# Minibinder substitutions at the RimM interface

The binder covers a surface of ribosome maturation factor RimM from Bacilli where β-strands expose methionine, valine, leucine and proline side chains. Loops and several acidic residues border this largely nonpolar patch.

Target sequence: MTYFNVGEIVNTHGIRGEVKVLATTDFTEERFVPGQVLYVSQKNSSPVKLTVKRHWSQKQFEILAFEEINDINEVEKYKGAQLQITSEQQSPLEEGAYYYREIIGLEVYSLEDELLGTISEVMETGANDVWVVKRPNGKEVLLPAIKDVIKKVDLEQQCVIVDWLEGLDEQ

Starting binder, 74 residues: RPKNRYNAIVVVFPKFNMLVLVFDSEEDQDRLIEDGEDAVREIARLENFTFKGIEHMSAGRNKRSYWVVLRLEQ

This is the structural model for those sequences.
Amino acid sequence: MTYFNVGEIVNTHGIRGEVKVLATTDFTEERFVPGQVLYVSQKNSSPVKLTVKRHWSQKQFEILAFEEINDINEVEKYKGAQLQITSEQQSPLEEGAYYYREIIGLEVYSLEDELLGTISEVMETGANDVWVVKRPNGKEVLLPAIKDVIKKVDLEQQCVIVDWLEGLDEQ
Amino acid sequence: RPKNRYNAIVVVFPKFNMLVLVFDSEEDQDRLIEDGEDAVREIARLENFTFKGIEHMSAGRNKRSYWVVLRLEQ
Repeated sequence: MTYFNVGEIVNTHGIRGEVKVLATTDFTEERFVPGQVLYVSQKNSSPVKLTVKRHWSQKQFEILAFEEINDINEVEKYKGAQLQITSEQQSPLEEGAYYYREIIGLEVYSLEDELLGTISEVMETGANDVWVVKRPNGKEVLLPAIKDVIKKVDLEQQCVIVDWLEGLDEQ
Repeated sequence: RPKNRYNAIVVVFPKFNMLVLVFDSEEDQDRLIEDGEDAVREIARLENFTFKGIEHMSAGRNKRSYWVVLRLEQ
């Protein structure tokens, strides 16, 4: 199971087991929505599964309460820990939008594992985004970012696997 | 490529009934949006395709480009 960091617990907040988090994702409203499962990662320990009960922002920090925790004594040990999600929670086209900065710069591979280029730009349309792929020769090609075309977004490997449509290079 | 009166770069995705228009200027983008479906039909004529209607139209810009993305009904 692959984990992705979404924040660091920097301190406790209050006495009822809330934590102050420095987010490492721009998708804080999506990643910290009530009901979301997060994994607390510490050295030499298995990740601890917690369920977000409540979330709000306070200056540069996100404040989280968890369903499983009601007391400061239960969270003091988590100071300095990473909050993580799984790759299944990251699935972009079935579960919500990626923030466009996460998409820009990703390497694009065909289904046959051929490097096709790098994403240089995102054109947001609401329901159906268009990504700009800069080909190795410098030409920019528009790629529909829809389920039939985008097969996998792998933020850990910093790549995207696509079904490269016939005729795209004739743009 | 034939030039259209909006100076748009035209990219057609027939499999998904999508049309993407890219402009160098906000003025040209605005002219296309103002002319609406009539502008899209002129572009379709120049690109040798037809459509029944416009299902969805959105517009935006980034640092250097202005665009319009359309989903068409066939």

All structures and binding effects described here are computed, and none is measured. Each design is compared with the baseline, the best sequence so far. The first baseline is the starting binder, which has no reliably predicted position on RimM.

## The binder's sheet and the target's central loop

Once R1N/F13S/F16W is in the sequence, predicted affinity is lower. The substitutions remove a charged side chain at the binder's N-terminus, take a ring off strand 1 and enlarge a loop aromatic. Neither sequence docks convincingly, so contacts cannot explain the decline.

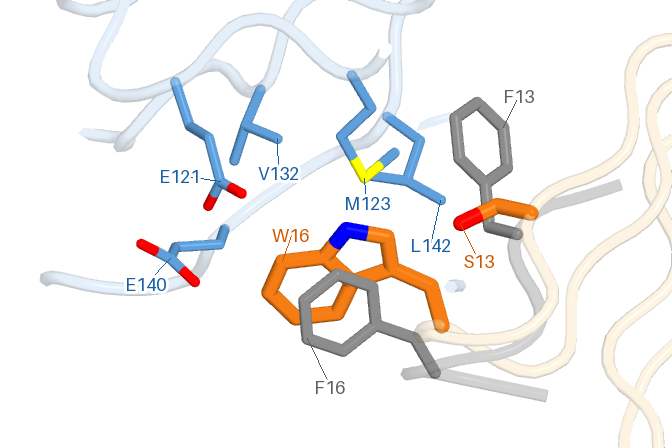
F16W and F13S near target E121, M123, V132, E140 and L142, with the old binder overlaid on the new pose, old side chains gray, new ones orange and target residues blue. Here and below, any dashes link polar atoms that lie close in one sampled model; the description keeps to bonds found in a majority of the models.

The predicted effect of R71F is stronger binding. The binder now takes a defined position, with F71 on strand 4 resting against target loop residues A127 and N128. This uncharged spot may accept phenylalanine more readily than a long, positive arginine. R71F joins the baseline.

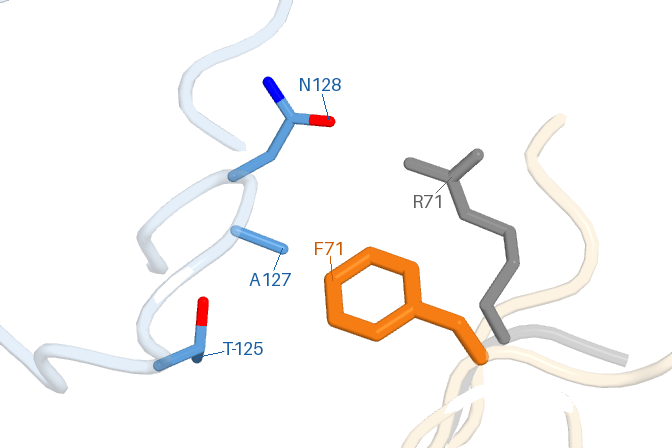
R71F beside target T125, A127 and N128.

For the F71Y variant, computed affinity declines. Tyrosine keeps the contacts with target A127 and N128 and adds a hydrogen bond to N128. The contacts do not explain the loss, though the new bond may fail to repay the cost of stripping water from the hydroxyl. F71 stays.

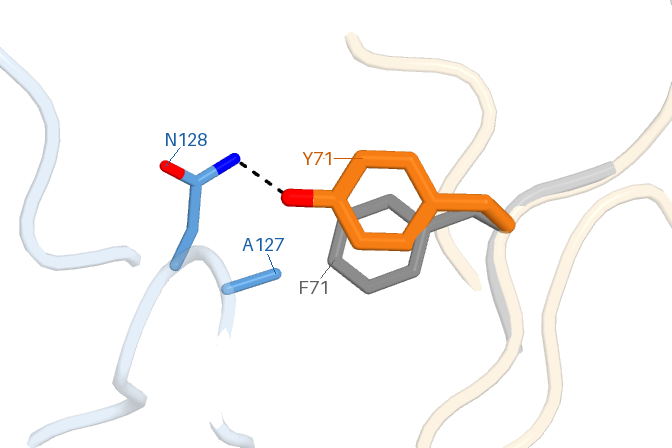
F71Y beside target A127 and N128, with the old binder overlaid on the new pose.

S58M is predicted to be far worse. In the baseline, S58 on strand 3 sits against target T125 and hydrogen-bonds to its backbone. Methionine is longer and has no hydroxyl, which may be why the variant has no dependable placement.

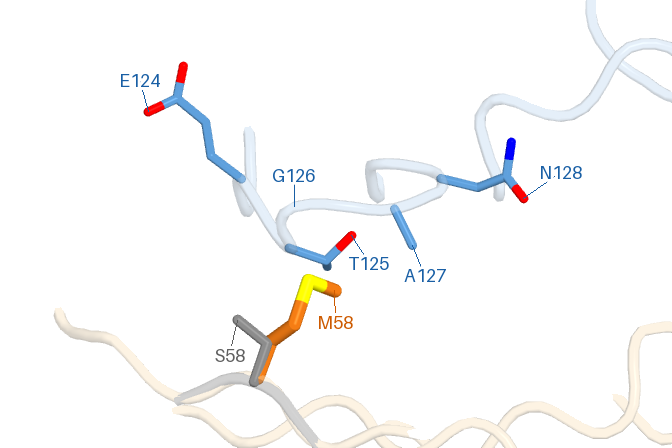
S58M overlaid on the earlier pose, along the target loop from E124 to N128.

With M18W/V22Y/F71V in place, expected affinity is much lower. Beforehand, binder M18 on strand 2 lies against target V130 and P144, binder V22 grazes target M123, and binder F71 meets the target loop. Afterward, the docking is uncertain. Crowding by the new rings is plausible, but no single substitution can be blamed.

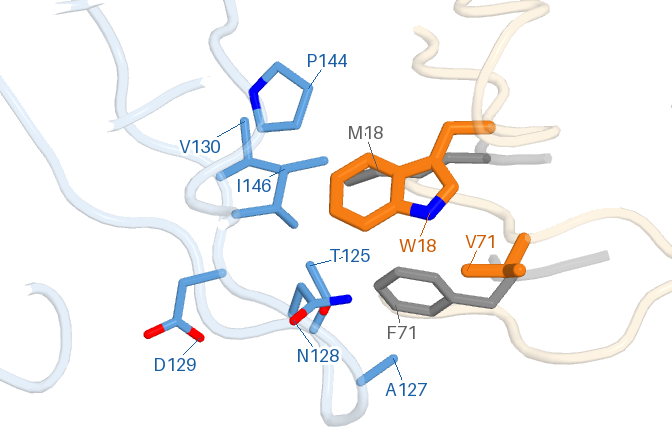
M18W and F71V among target T125, A127, N128, V130 and P144.

## Around target M123 and P144

W67F is expected to weaken binding. Tryptophan on strand 4 contacts target M123, while phenylalanine also reaches E124 and T125 as the binder shifts. Binder S58 gains a hydrogen bond to target T125, and binder R64 gains salt bridges to target E121 and E140. However, binder F16 and V20 lose their packing against target P144 and M123, respectively, and binder H56 loses its bond to the T125 backbone. The new contacts apparently do not compensate, and W67 stays.

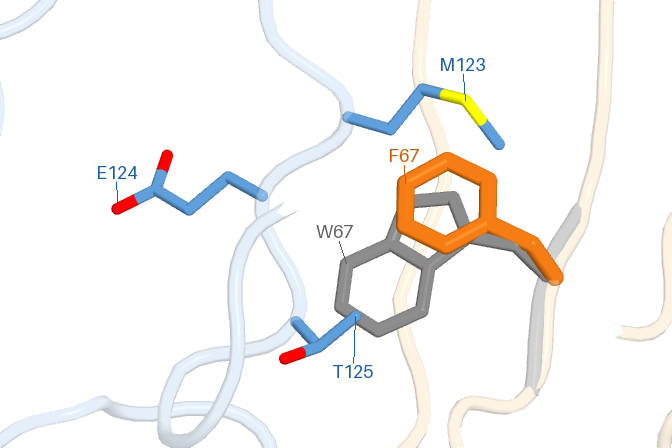
W67F near target M123, E124 and T125, with the old binder overlaid on the new pose.

For N62Y, modelled affinity drops sharply. The binder's loop asparagine touches and hydrogen-bonds to target E121, whereas the tyrosine variant has no clear binding position. A large, rigid ring may fit this edge poorly.

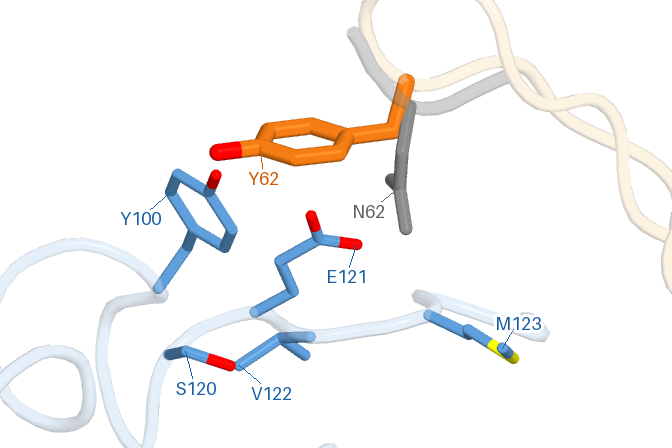
N62Y overlaid on the earlier pose, near target Y100 and S120 to M123.

The F16M design is predicted to bind more weakly. From a binder loop, F16 spans target P144, I146, D148, V149 and L165. Methionine reaches only P144 and I146, and binder V69 also loses contact with target V130. A broad ring seems to cover this mostly hydrophobic patch better than a flexible chain.

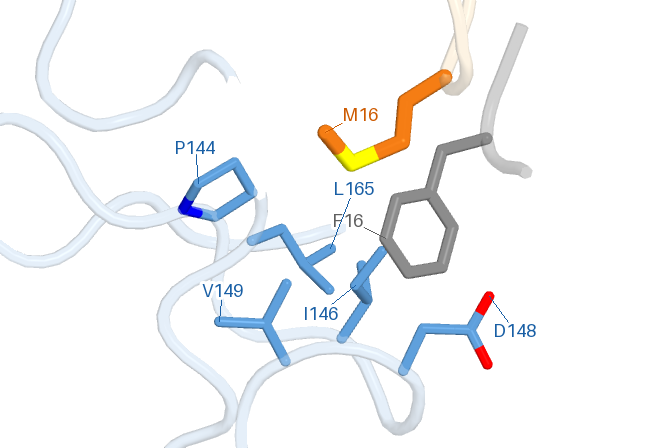
F16M against target P144, I146, D148, V149 and L165.

Once F13A/F16Y/S58E is introduced, predicted affinity is far lower, and no trustworthy complex forms. Alanine removes the ring that lies against target L142, P144 and L168. Tyrosine adds a hydroxyl at the hydrophobic patch around target I146, and glutamate replaces the serine bonded to target T125. Any of these could contribute, and the baseline still carries only R71F.

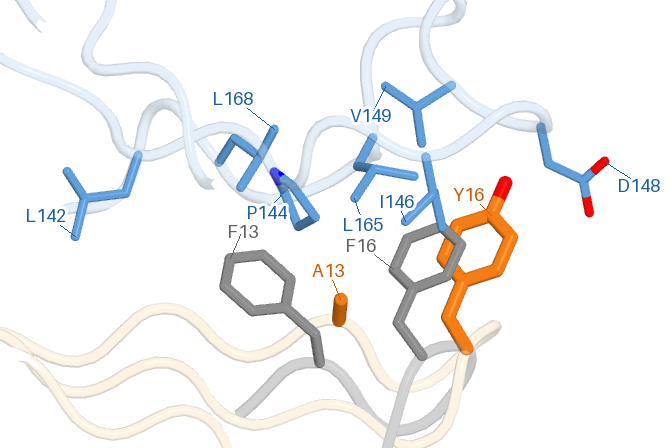
F16Y and F13A near target L142, P144, I146, V149, L165 and L168.

## Polar contacts with the target backbone

The computed effect of I9R is much stronger binding. Isoleucine on strand 1 makes no lasting contact with RimM. Arginine hydrogen-bonds to the backbone of target E140 and to Q171, probably because it carries donor groups at the end of a long side chain. I9R joins the baseline.

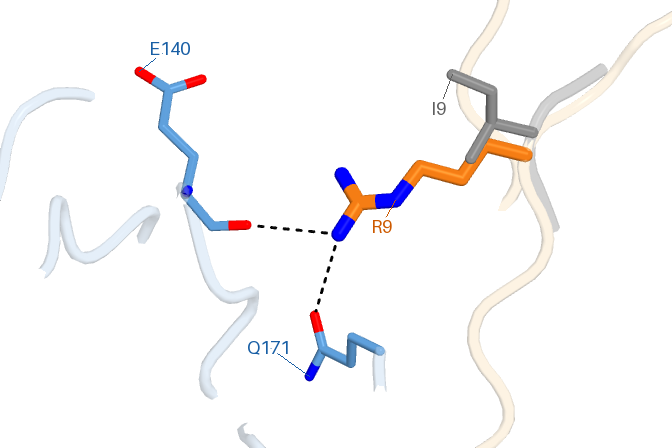
I9R with target E140 and Q171.

For the S58N variant, computed affinity falls. Asparagine preserves serine's packing and backbone hydrogen bond at target T125, but the binder shifts. Binder H56 loses its own bond to that backbone, and binder V20 and V69 come away from target M123 and V130, respectively. Even modest extra bulk here seems to disturb the fit elsewhere, and S58 stays.

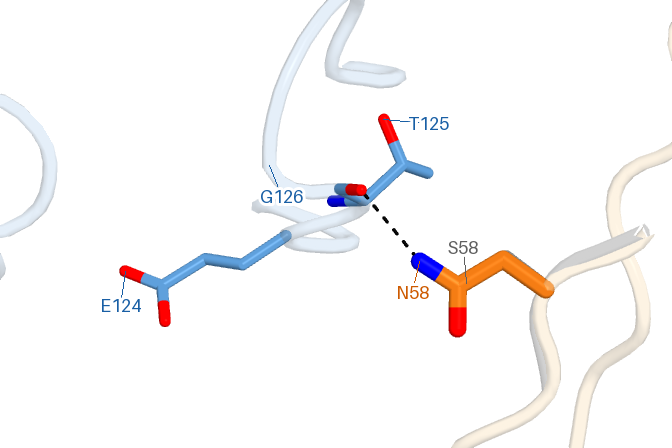
S58N beside target E124, T125 and G126, with the old binder overlaid on the new pose.

R9Q comes out worse in the prediction. The bonds to target E140 and Q171 disappear, and glutamine finds no stable partner. It can donate hydrogen bonds, so the missing ingredient may be arginine's reach or charge. R9 stays.

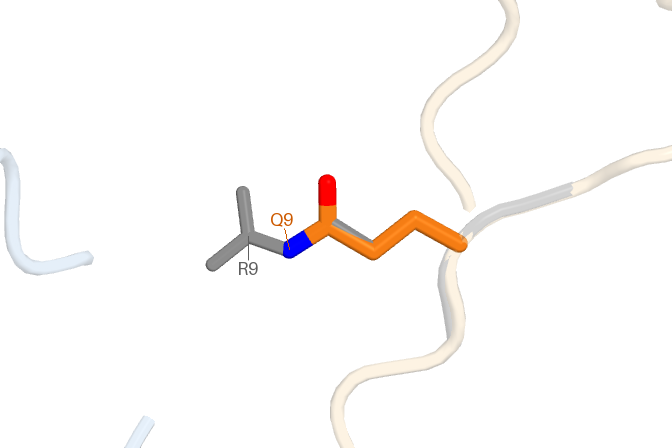
R9Q with the old binder overlaid on the new pose and no target residue close enough to draw.

## The hydrophobic face and its rim

With V20L/V22E/V69A in the sequence, expected affinity is far lower. In the baseline, binder V20 presses against target M123 and L142, binder V22 brushes the same pair, and binder V69 meets target T125 and V130. The variant cannot be placed reliably. Added bulk, a charge beside nonpolar residues and lost packing are all possible causes.

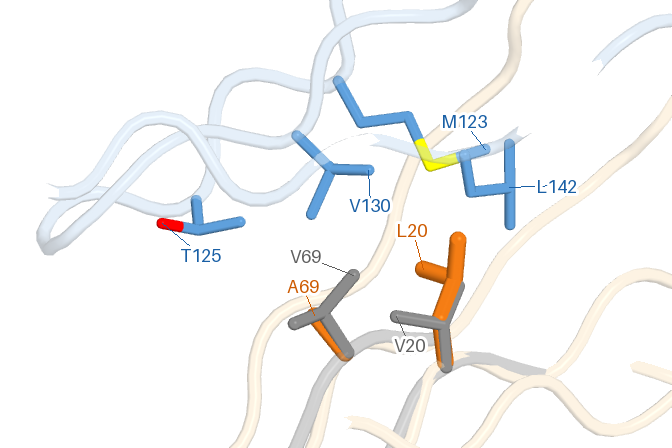
V20L and V69A overlaid on the earlier pose, near target M123, T125, V130 and L142.

F13S/F16L/F71W is predicted to weaken binding greatly. Serine gives up target L142 and P144 and only skims L168. Leucine retains just P144 and L165, while tryptophan touches N128 and P144 instead of A127 and N128. The binder moves, bringing its H56 onto target A127 and its V20 off target M123. Reduced hydrophobic coverage may be responsible, though the substitutions' effects cannot be separated. None is kept.

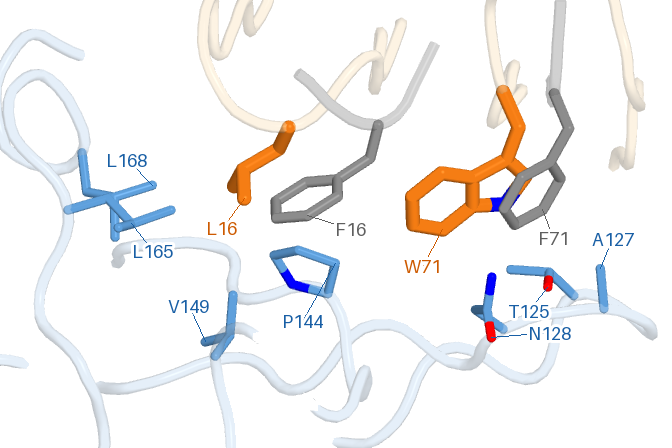
F16L and F71W near target A127, N128, P144, V149 and L165.

For N62L/L70I/F71D, predicted affinity improves. L62 gives up asparagine's hydrogen bond but lies against both E121 and M123 of the target. Binder position 70 has no persistent target contact before or after, and D71 only grazes target A127. Elsewhere, binder H56 and W67 gain packing against target A127 and T125, respectively, and the backbone of binder K63 bonds to target E121. These gains may outweigh the lost ring, but no substitution can be credited alone. All three are kept.

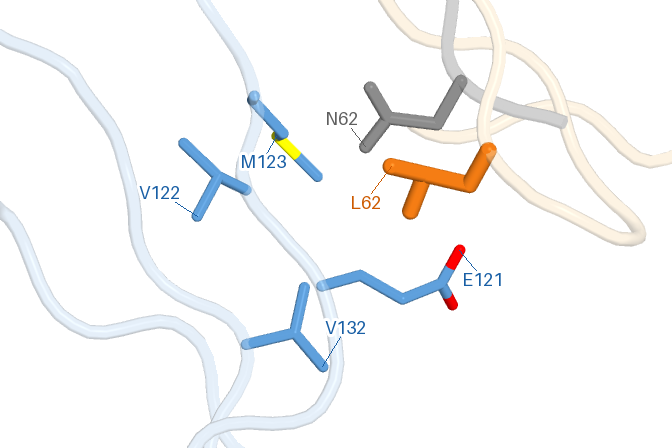
N62L near target E121, V122, M123 and V132.

## The whole interface

The best design carries I9R/N62L/L70I/R71D relative to the start. It has a confidently modelled interface and is predicted to bind far better.

Final sequence: RPKNRYNARVVVFPKFNMLVLVFDSEEDQDRLIEDGEDAVREIARLENFTFKGIEHMSAGRLKRSYWVVIDLEQ

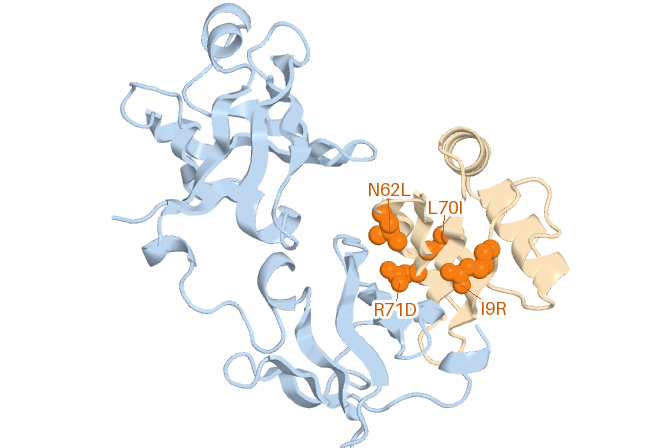
The final complex, with RimM pale blue, the binder pale orange and side chains that differ from the start as orange spheres.

The predictions favor a hydrophobic binder face in which V11, M18, V20 and V69 cover target M123, V130, L142 and P144. Aromatics extend it, with binder F13 by target L142 and L168, binder F16 on the patch around target I146, and binder W67 over target M123 to T125. Single substitutions support F16 and W67, while the evidence for F13 and the aliphatic residues comes from contacts or combined changes.

At the rim, they favor a small serine at binder position 58, near the hydrogen bond from binder H56 to the target T125 backbone. Arginine is preferred at binder position 9, although its hydrogen bonds are not among the final model's steady contacts. Binder E26 and D30 form salt bridges with target K59. Leucine at binder position 62 and aspartate at 71 do well in combination with I70, so a ring at 71 is not essential.

The predictions argue against larger side chains at binder position 58, tyrosine at 62, tyrosine or arginine at 71, and shrinking the aromatics at 13, 16 or 67. They also disfavor gaining polar contacts at the expense of the central packing.